Scientist: How does an antibody grip a surface that sets acidic side chains, which are costly to strip of water, beside aromatic and aliphatic ones? That is the problem posed by this largely β-strand site on a DUF1934 domain-containing protein from Lactobacillaceae.

The target is: MSATNNERPVSVKLQTTIHQDGDKETFTFTETGTLVEMNGTAYLRYTEHQAGFETPVTFKVRPNGEVSLKRSGESATHLRFMADQTIPTRYTTAQGSMLLDVQTTTLSANVADSFDSGIVEIAYSLLTGETILGDYTLRLEFNVN

The starting Fv is: VH: EVQLQQSGPVLVKPGASVKISCKASGYTEDSNTMHWVRQSNGKSLEWIGRINTESGDASYKHNFKDKASLTVDKSSSTAYMELHSLTSEDSAVYYCARDAFAYWGQGTTLTVSS VL: QAVVTQESALTTSPGETVTLTCRSSTGAYTYEHRLNWVQEKPDHLFTGLIAGNSNRMPGVPARFSGSLIGDKAALTITGAQTEDEAIYFCALRLLIDNVFGGGTKLTVL

Folding the sequences together gives this model.
């Protein structure tokens, strides 16, 4: 209903490359959404569209370099990234939930001081125990309209 | 060209164990995963599990965790599936598959009969 | 448990365009949920056709294409040939699991 003065329309391009099971796939989303800055943290909210599915996403970049990606659809994920760290998460699907580890190999977050634009690049793996389930590279670029 | 050659058909009695082999040739650099799948009654396909052919790490579909054991012999480029405590319901054609199901073995028919 | 639904049978004629569909109960077909297509010909001859929803596997004829249509994955054969008579399975690729559909028997008359 109401918008705050702090909400700014934003263009988001997200490209994720997945390497799993000897197979490599790249997915690209170009969406519009909103950016909110709060206490140095950039919050991006947008909806990923794929065929007949819509998935709300919150992407967050904190001043300390931590990045998080939350998808809230029929499957819910909340991935947290910090350079050279492994952070546990609960992976929830329609089939149930499990505990995974998010192992961040590299993380580069370049957000303009004005929060008008940014590029975030993350290389990470998902693990259960010591078993690697998949390797990912993620590039998110955003520009305020 | 990737080729997967499986061991021949097996006839055993209930309660037995069997070991099925899958020899691979013509590898790609991008594939370290061998899948195992069975087809019952000539129709339905069930994924059993997978093994990383470099590390030997295996994972299984929940209902096959106590039925199947996957191993690999890197020196001979051969993957193995051992099936335990067989019943007539395990009678099926068993396949190995690689490269995200691009390449399949010719199948191994297992008949469990009293 | 994920459920993957396919048409049980379809009939087409040589030269026609036919579309087989596959629907998963798991939601969007990205990231953790992708669909592959596999062909079974007589005498247990299995061959992969499509990976990652749309990527044609090596050696697969150009008449085969994969796409997403609404809430379904689709395998389209443009200009069906008699040798395309086969059973077609979709495979749902999950993070720690793989689930096959029941298969579609395609008859080419």
């Amino acid at each position: 209903m109401s918008a705050t003065n702090n909400e700014r329309p934003v263009s988001v391009k997200l490209q994720t490359t997945i390497h799993q099971d000897g197979d490599k796939e790249t997915f690209t989303f170009t969406e519009t959404g909103t950016l909110v800055e709060m206490n140095g943290t950039a919050y991006l909210r947008y909806t990923e569209h794929q065929a007949g599915f819509e998935t709300p996403v919150t992407f967050k970049v904190r001043p300390n370099g931590e990045v998080s990606l939350k998808r809230s659809g029929e499957s819910a994920t909340h991935l947290r990234f910090m350079a050279d760290q492994t952070i546990p998460t609960r992976y929830t699907t329609a089939q149930g939930s499990m505990l995974l580890d998010v192992q961040t190999t590299t993380l580069s977050a370049n957000v303009a001081d004005s929060f008008d634009s940014g590029i975030v690049e993350i290389a990470y793996s998902l693990l259960t125990g010591e078993t690697i389930l998949g390797d990912y590279t993620l590039r998110l670029e955003f520009n305020v309209n | 060209e990737v080729q997967l050659q499986q061991s021949g058909p097996v006839l055993v009695k209930p309660g037995a164990s069997v070991k099925i082999s899958c020899k691979a040739s013509g590898y790609t650099e991008d594939s370290n995963t061998m899948h195992w799948v069975r087809q019952s009654n000539g129709k339905s396909l069930e994924w059993i599990g997978r093994i990383n052919t470099e590390s030997g790490d295996a994972s299984y579909k929940h209902n096959f965790k106590d039925k199947a054991s996957l191993t690999v012999d890197k020196s001979s480029s051969t993957a193995y599936m051992e099936l335990h405590s067989l019943t007539s319901e395990d009678s099926a054609v068993y396949y190995c598959a690689r490269d995200a199901f691009a390449y399949w073995g010719q199948g191994t028919t297992l008949t469990v009969s009293s | 448990q994920a459920v993957v639904t396919q048409e049980s049978a379809l009939t087409t004629s040589p030269g026609e365009t036919v579309t087989l569909t596959c629907r998963s109960s798991t939601g969007a077909y990205t990231y953790e949920h992708r669909l592959n297509w596999v062909q079974e010909k007589p005498d247990h001859l299995f061959t992969g056709l499509i990976a990652g929803n749309s990527n044609r596997m090596p050696g697969v004829p150009a008449r085969f294409s994969g796409s997403l249509i609404g809430d379904k994955a689709a395998l389209t054969i443009t200009g069906a040939q008699t040798e395309d008579e086969a059973i077609y399975f979709c495979a749902l690729r999950l993070l720690i699991d793989n689930v096959f559909g029941g298969g579609t028997k395609l008859t080419v008359l």

Colleague: The structures and binding effects are all computed, not measured, and may be mistaken. Numbering is sequential along each chain; H: and L: mark the antibody's heavy and light chains, and unprefixed residues are the target's.

Scientist: Take L:T30N with L:R34F. L:Thr30 grazes Phe27 and Gln50, while L:Arg34 hydrogen-bonds to Gln20 and lies against Glu25 and Phe27. Which binds more tightly, this mutant or the starting design?

Colleague: The starting design, by a large predicted margin, so it remains the current lead. The mutant has no reliable pose. Phenylalanine probably cannot replace a charged hydrogen-bond donor here, though either mutation could be responsible.

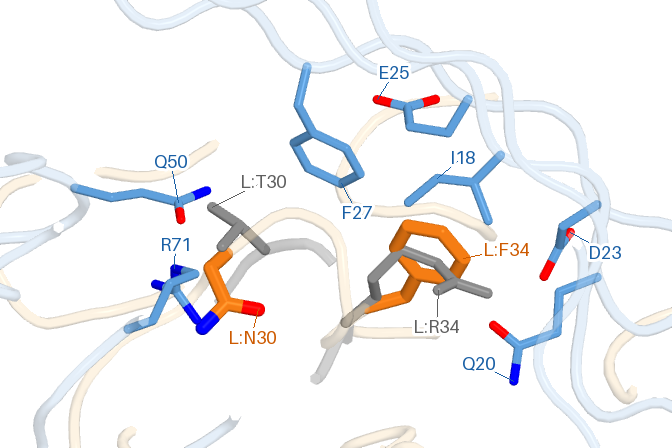
L:R34F and L:T30N near Gln20, Glu25, Phe27 and Gln50, with old side chains gray, new ones orange and target residues blue. These views use one predicted model apiece and draw its polar contacts as dashes; the description keeps to bonds found in a majority of the models.

Scientist: What is the expected effect of L:A28S, L:H33S and L:R34H? L:Ala28 rests on Phe53, L:His33 brushes Ser75, Tyr91 and Thr93, and L:Arg34 bonds to Gln20.

Colleague: They are expected to diminish binding. L:Ser28 only skims Phe53, L:Ser33 makes no lasting contact, and L:His34 hardly reaches Gln20 and Asp23. A new salt bridge from L:Glu32 to Arg71 apparently cannot make up for those losses.

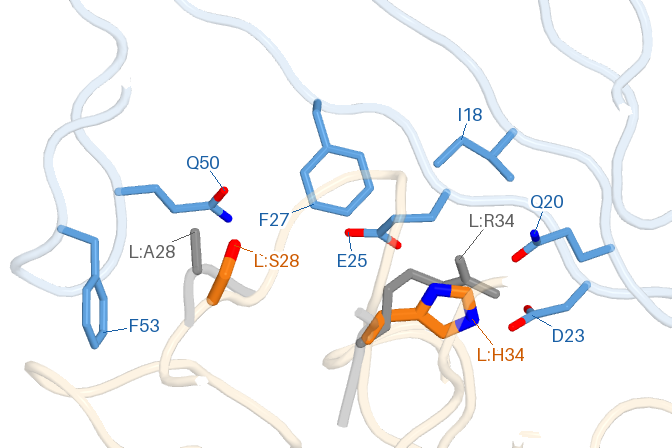
L:R34H and L:A28S with Gln20, Asp23, Glu25, Phe27 and Phe53.

Scientist: Consider H:H35F, L:E32D and L:G52E. H:His35 hydrogen-bonds to Asp21, L:Glu32 leans on Tyr91, and L:Gly52 just reaches Asp23 and Glu25. Enhancing, neutral or detrimental?

Colleague: Strongly detrimental in the prediction, with no dependable pose. Removing a partner of Asp21 and adding a carboxylate beside acidic residues are both plausible causes.

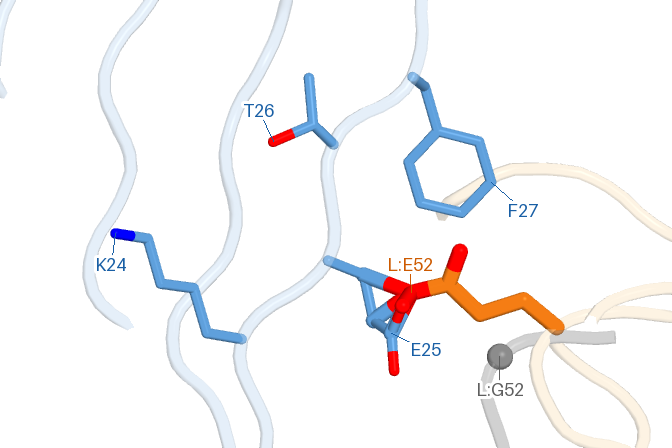
L:G52E beside Lys24, Glu25, Thr26 and Phe27.

Scientist: In H:A100D, L:Y31I and L:D97N, the alanine contacts Asp23 and the aspartate has no steady partner. The tyrosine covers Thr16, Ile18, Phe29 and Arg71, hydrogen-bonding to that arginine. Is this mutant worse than the current lead?

Colleague: Yes, it is predicted to be worse. H:Asp100 puts negative charge next to Asp23, and I suspect repulsion. L:Ile31 loses the hydrogen bond but keeps the packing and adds Phe27, while L:Asn97 stays unengaged. Elsewhere, L:Glu32 pairs with Arg71 and L:Leu95 leaves Leu133.

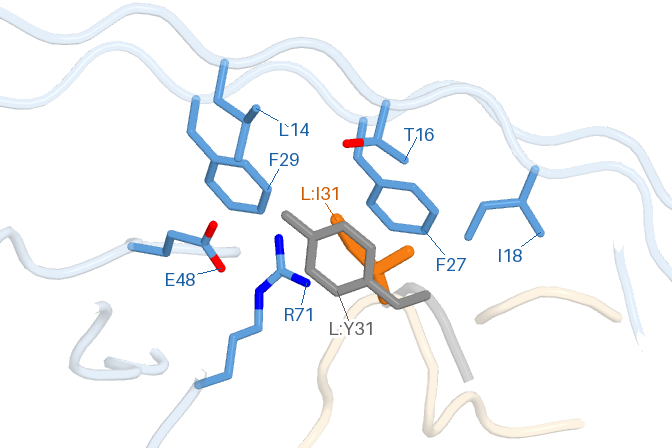
L:Y31I among Thr16, Ile18, Phe27, Phe29 and Arg71.

Scientist: Compare L:G27Y, L:Y29R and L:R93Y with the current lead. L:Gly27 grazes Phe53 and Glu74, L:Tyr29 makes a backbone hydrogen bond with Gln50, and L:Arg93 forms salt bridges with Asp21 and Asp23. Which binds more tightly?

Colleague: The current lead is predicted to. L:Tyr27 finds no stable partner, L:Arg29 bonds to Thr55, and L:Tyr93 meets Gln20 and the Leu133 backbone. Packing against Phe53 and Leu126 is lost too, but the missing salt bridges seem the likeliest cost.

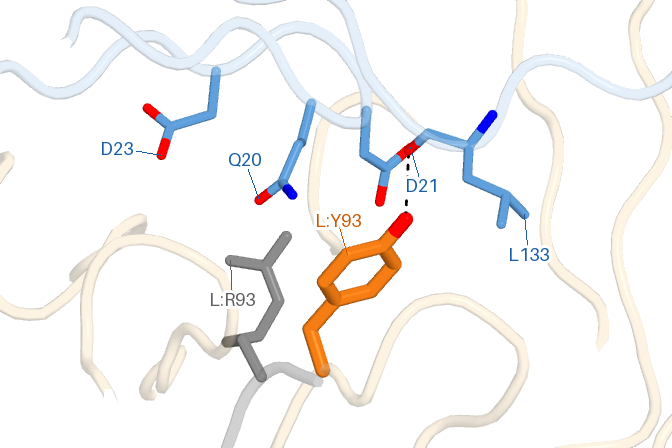
L:R93Y with Gln20, Asp21, Asp23 and Leu133.

Scientist: What should I expect from L:R93Y paired with H:D30E? That replaces the same bridging arginine, plus an aspartate that skims His19 and Gly22.

Colleague: Weaker predicted binding. H:Glu30 remains peripheral, and L:Tyr93 hydrogen-bonds to Gln20 and the Leu133 backbone, while packing on Phe27 and Leu126 slips. With different companions giving the same result, I infer that neutral hydrogen bonds substitute poorly for charge pairing here.

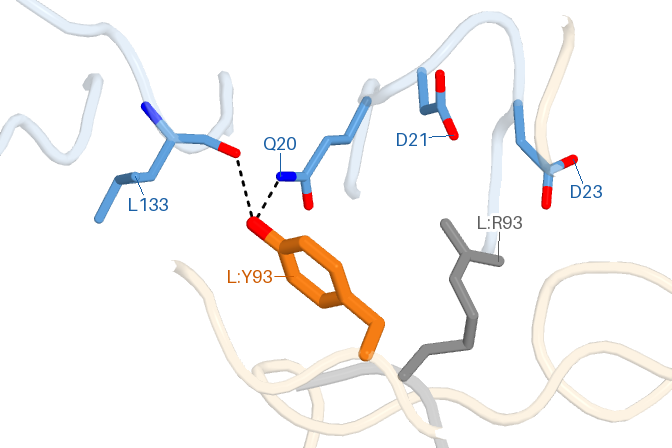
L:R93Y shown against Gln20, Asp21, Asp23 and Leu133.

Scientist: How would you classify L:Y31L with L:A51N? L:Tyr31 spans Thr16, Ile18, Phe29 and Arg71, and the framework residue L:Ala51 scarcely meets Asp23.

Colleague: Neutral, as modelled, so the current lead stays. L:Leu31 lies on Thr16, Ile18 and Phe27, L:Asn51 hydrogen-bonds to Asp23, and L:Arg34 gains a salt bridge to Glu25. Position L:31 seems to tolerate an aliphatic side chain, though the gains could mask a cost.

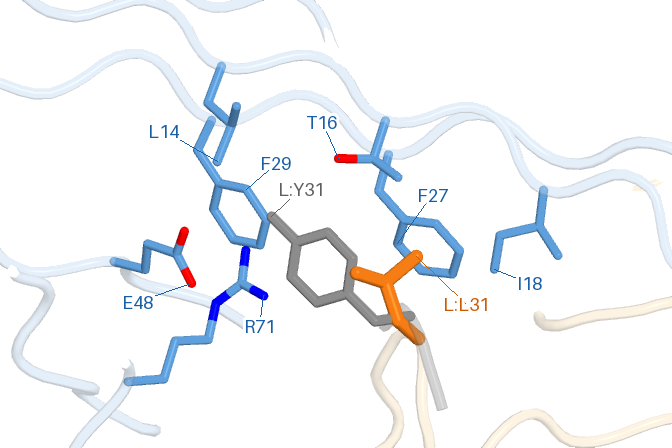
L:Y31L with Thr16, Ile18, Phe27, Phe29 and Arg71.

Scientist: Is the L:G27F, L:E32Q and L:L94Y mutant worse? The glycine brushes Phe53 and Glu74, the glutamate sits on Tyr91, and the leucine makes a backbone hydrogen bond with Gln20.

Colleague: Yes, far worse by prediction, and it cannot be placed with confidence. The added rings may crowd or reshape the loops, but there are no contacts to settle that.

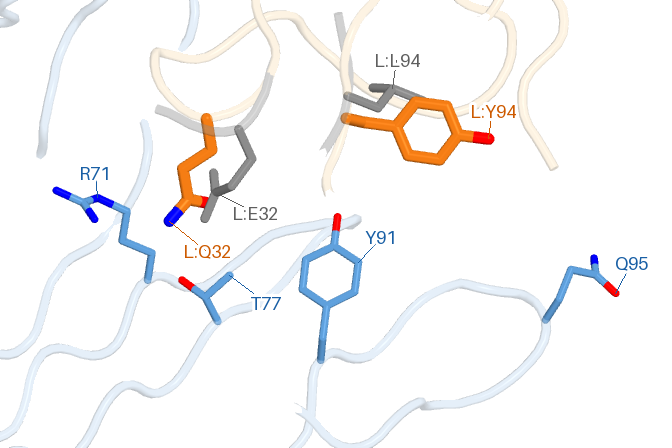
L:E32Q and L:L94Y near Arg71, Thr77, Tyr91 and Gln95.

Scientist: Now H:S31A, L:T26S and L:R34T. H:Ser31 grazes Gly22, L:Thr26 grazes Glu74 and Gln95, and L:Arg34 engages Gln20, Glu25 and Phe27. Does the mutant or the current lead bind more tightly?

Colleague: The current lead, by a wide computed margin. No credible pose emerges. Every mutant replacing L:Arg34 fares worse, suggesting that its reach and charge matter, although it never changes alone.

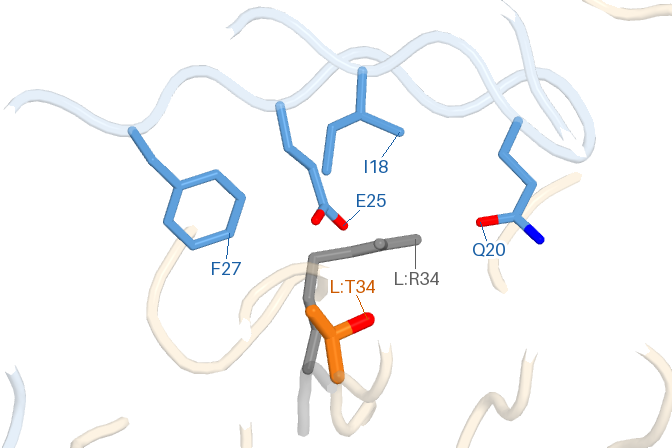
L:R34T with Ile18, Gln20, Glu25 and Phe27.

Scientist: What is the expected effect of H:D30H, H:T33H and L:D97T? H:Asp30 lightly touches His19 and Gly22, H:Thr33 sits against Asp21, and L:Asp97 has no regular contact.

Colleague: Binding is expected to fall sharply, and the pose is uncertain. A histidine ring may be too bulky where threonine meets Asp21, but that is conjecture.

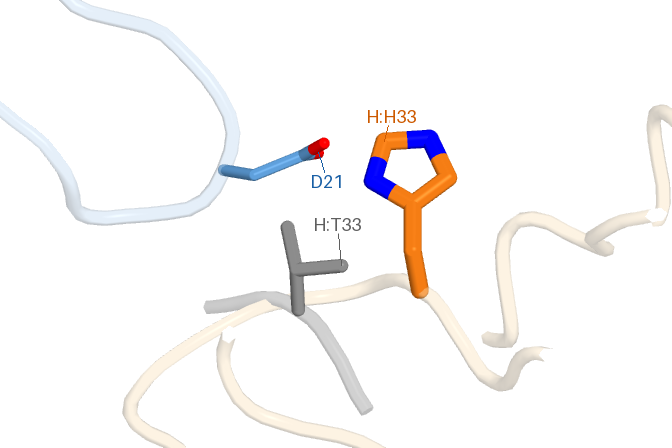
H:T33H beside Asp21.

Scientist: Take H:D99G with L:E32N. H:Asp99 has no steady target contact, and L:Glu32 rests on Tyr91. Enhancing, neutral or detrimental?

Colleague: Strongly enhancing in the prediction, and this becomes the current lead. L:Asn32 packs against Tyr136 and hydrogen-bonds to it, while H:Gly99 just reaches Asp21. Shedding negative charge near an acidic site may help, as may the short amide's fit. Aspartate and glutamine at L:32 appear only in much poorer mutants, but always with other mutations, so I cannot divide the credit.

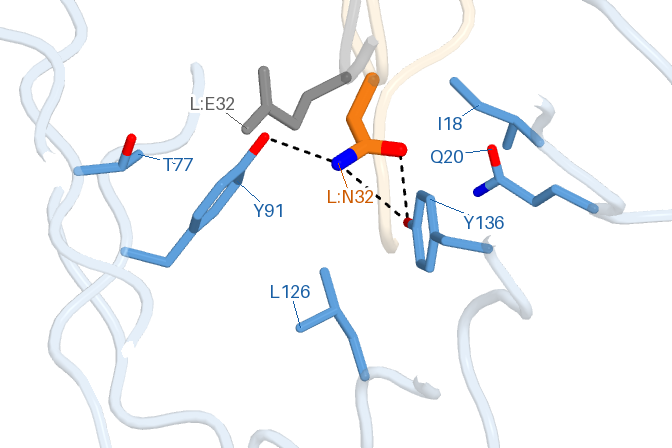
L:E32N with Ile18, Gln20, Tyr91 and Tyr136.

Scientist: On that lead, consider L:A28P, L:Y31I and L:N53H. L:Ala28 contacts Phe53, and L:Asn53 brushes Phe27 and Gln50. L:Tyr31 now covers Thr16, Ile18, Phe27 and Phe29, and hydrogen-bonds to Glu48 and Arg71. Is the mutant worse?

Colleague: No, it is predicted to be better, and all these mutations join the current lead. L:Pro28 stays on Phe53, L:Ile31 packs against Thr16, Ile18, Phe27 and Tyr136, and L:His53 hydrogen-bonds to Glu25. L:Tyr29 also bonds to Glu25, and H:Ala100 to the Asp21 backbone, though some packing on Asp21 and Phe53 goes. Better pairing of Glu25 and a stiffer loop may contribute. L:Y31I also occurs in a weaker mutant, so its own effect is unresolved.

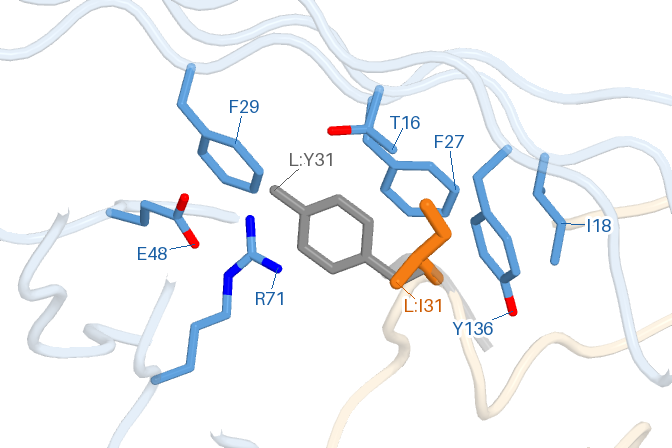
L:Y31I with Thr16, Ile18, Phe27, Glu48, Arg71 and Tyr136.

Scientist: Compare H:A100S plus L:H33E with this lead. H:Ala100 bonds backbone to backbone with Asp21 and contacts Asp23; L:His33 now hydrogen-bonds to Tyr91 and rests on Thr93. Which binds more tightly?

Colleague: The current lead, according to the prediction. H:Ser100 keeps the backbone bond and adds a hydrogen bond to Asp23, but L:Glu33 merely skims Ser75, and L:Tyr29 lets go of Glu25 and Phe27. Those losses probably outweigh the gain.

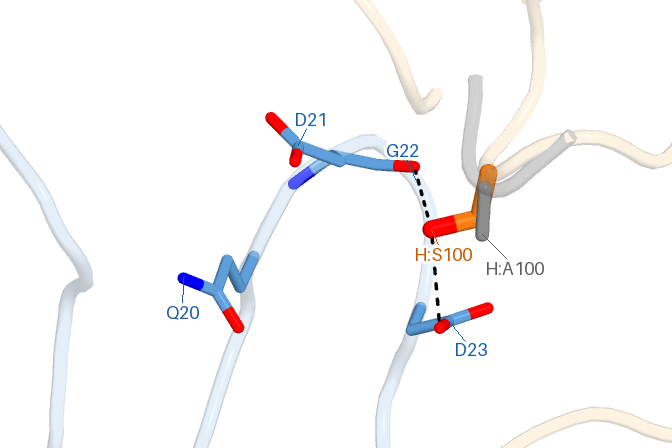
H:A100S with Gln20, Asp21, Gly22 and Asp23.

Scientist: What do you expect from H:N32Y, L:H33E and L:R93K? H:Asn32 has no lasting contact, L:His33 engages Tyr91 and Thr93, and L:Arg93 holds Asp21, Asp23 and the Gln20 backbone.

Colleague: Diminished binding is predicted. H:Tyr32 only grazes Gly22, L:Glu33 grazes Ser75 and Thr93, and L:Lys93 hardly reaches Asp21. Despite small gains elsewhere, H:Thr33 and H:Ala100 lose their hydrogen bonds to Asp21, and L:Tyr29 its bond to Glu25. Lysine keeps the charge but likely cannot bridge as arginine's broad guanidinium does, though L:H33E may share the blame.

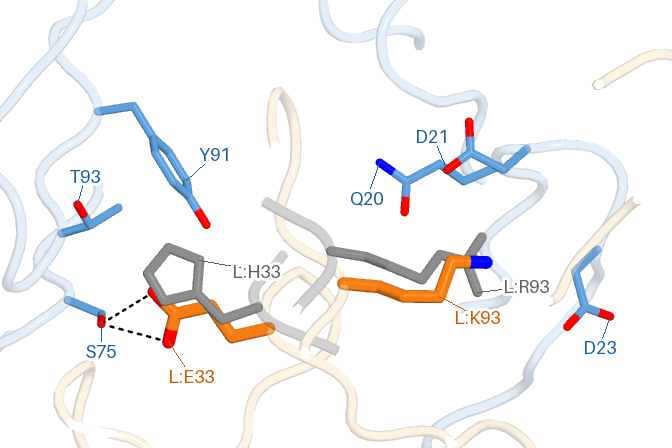
L:R93K and L:H33E with Gln20, Asp21, Asp23, Ser75, Tyr91 and Thr93.

Scientist: Which design is best overall?

Colleague: The one carrying H:D99G, L:A28P, L:Y31I, L:E32N and L:N53H. It has a confidently modelled interface and is predicted to bind far better than the start.

Its sequence is: VH: EVQLQQSGPVLVKPGASVKISCKASGYTEDSNTMHWVRQSNGKSLEWIGRINTESGDASYKHNFKDKASLTVDKSSSTAYMELHSLTSEDSAVYYCARGAFAYWGQGTTLTVSS VL: QAVVTQESALTTSPGETVTLTCRSSTGPYTINHRLNWVQEKPDHLFTGLIAGHSNRMPGVPARFSGSLIGDKAALTITGAQTEDEAIYFCALRLLIDNVFGGGTKLTVL

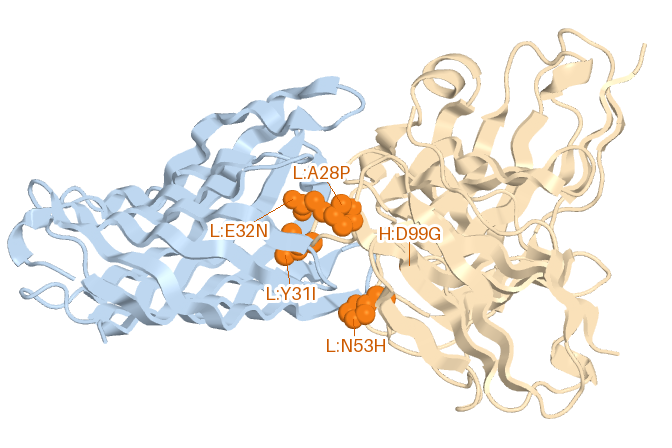
The whole final complex, with the target pale blue, the binder pale orange and side chains that differ from the start as orange spheres.

Scientist: So what does this target want from a binder?

Colleague: The predictions favor positive charges and hydrogen-bond donors around Asp21, Asp23 and Glu25. L:Arg34 and L:Arg93 appear central, supported by H:Arg50, H:Thr33, L:Tyr29, L:His53 and a small alanine at H:100. The neighboring surface suits nonpolar packing: L:Ile31 on Ile18 and Phe27, L:Pro28 on Phe53, and L:Leu95 and L:Ile96 around Leu133. The target's tyrosines take compact polar partners, L:Asn32 for Tyr136 and L:His33 for Tyr91.

With the caution that every mutant combines mutations, the predictions argue against replacing L:Arg34, L:Arg93 or L:His33, placing carboxylates near the acidic cluster, or putting bulkier rings at H:33 and H:35 beside Asp21.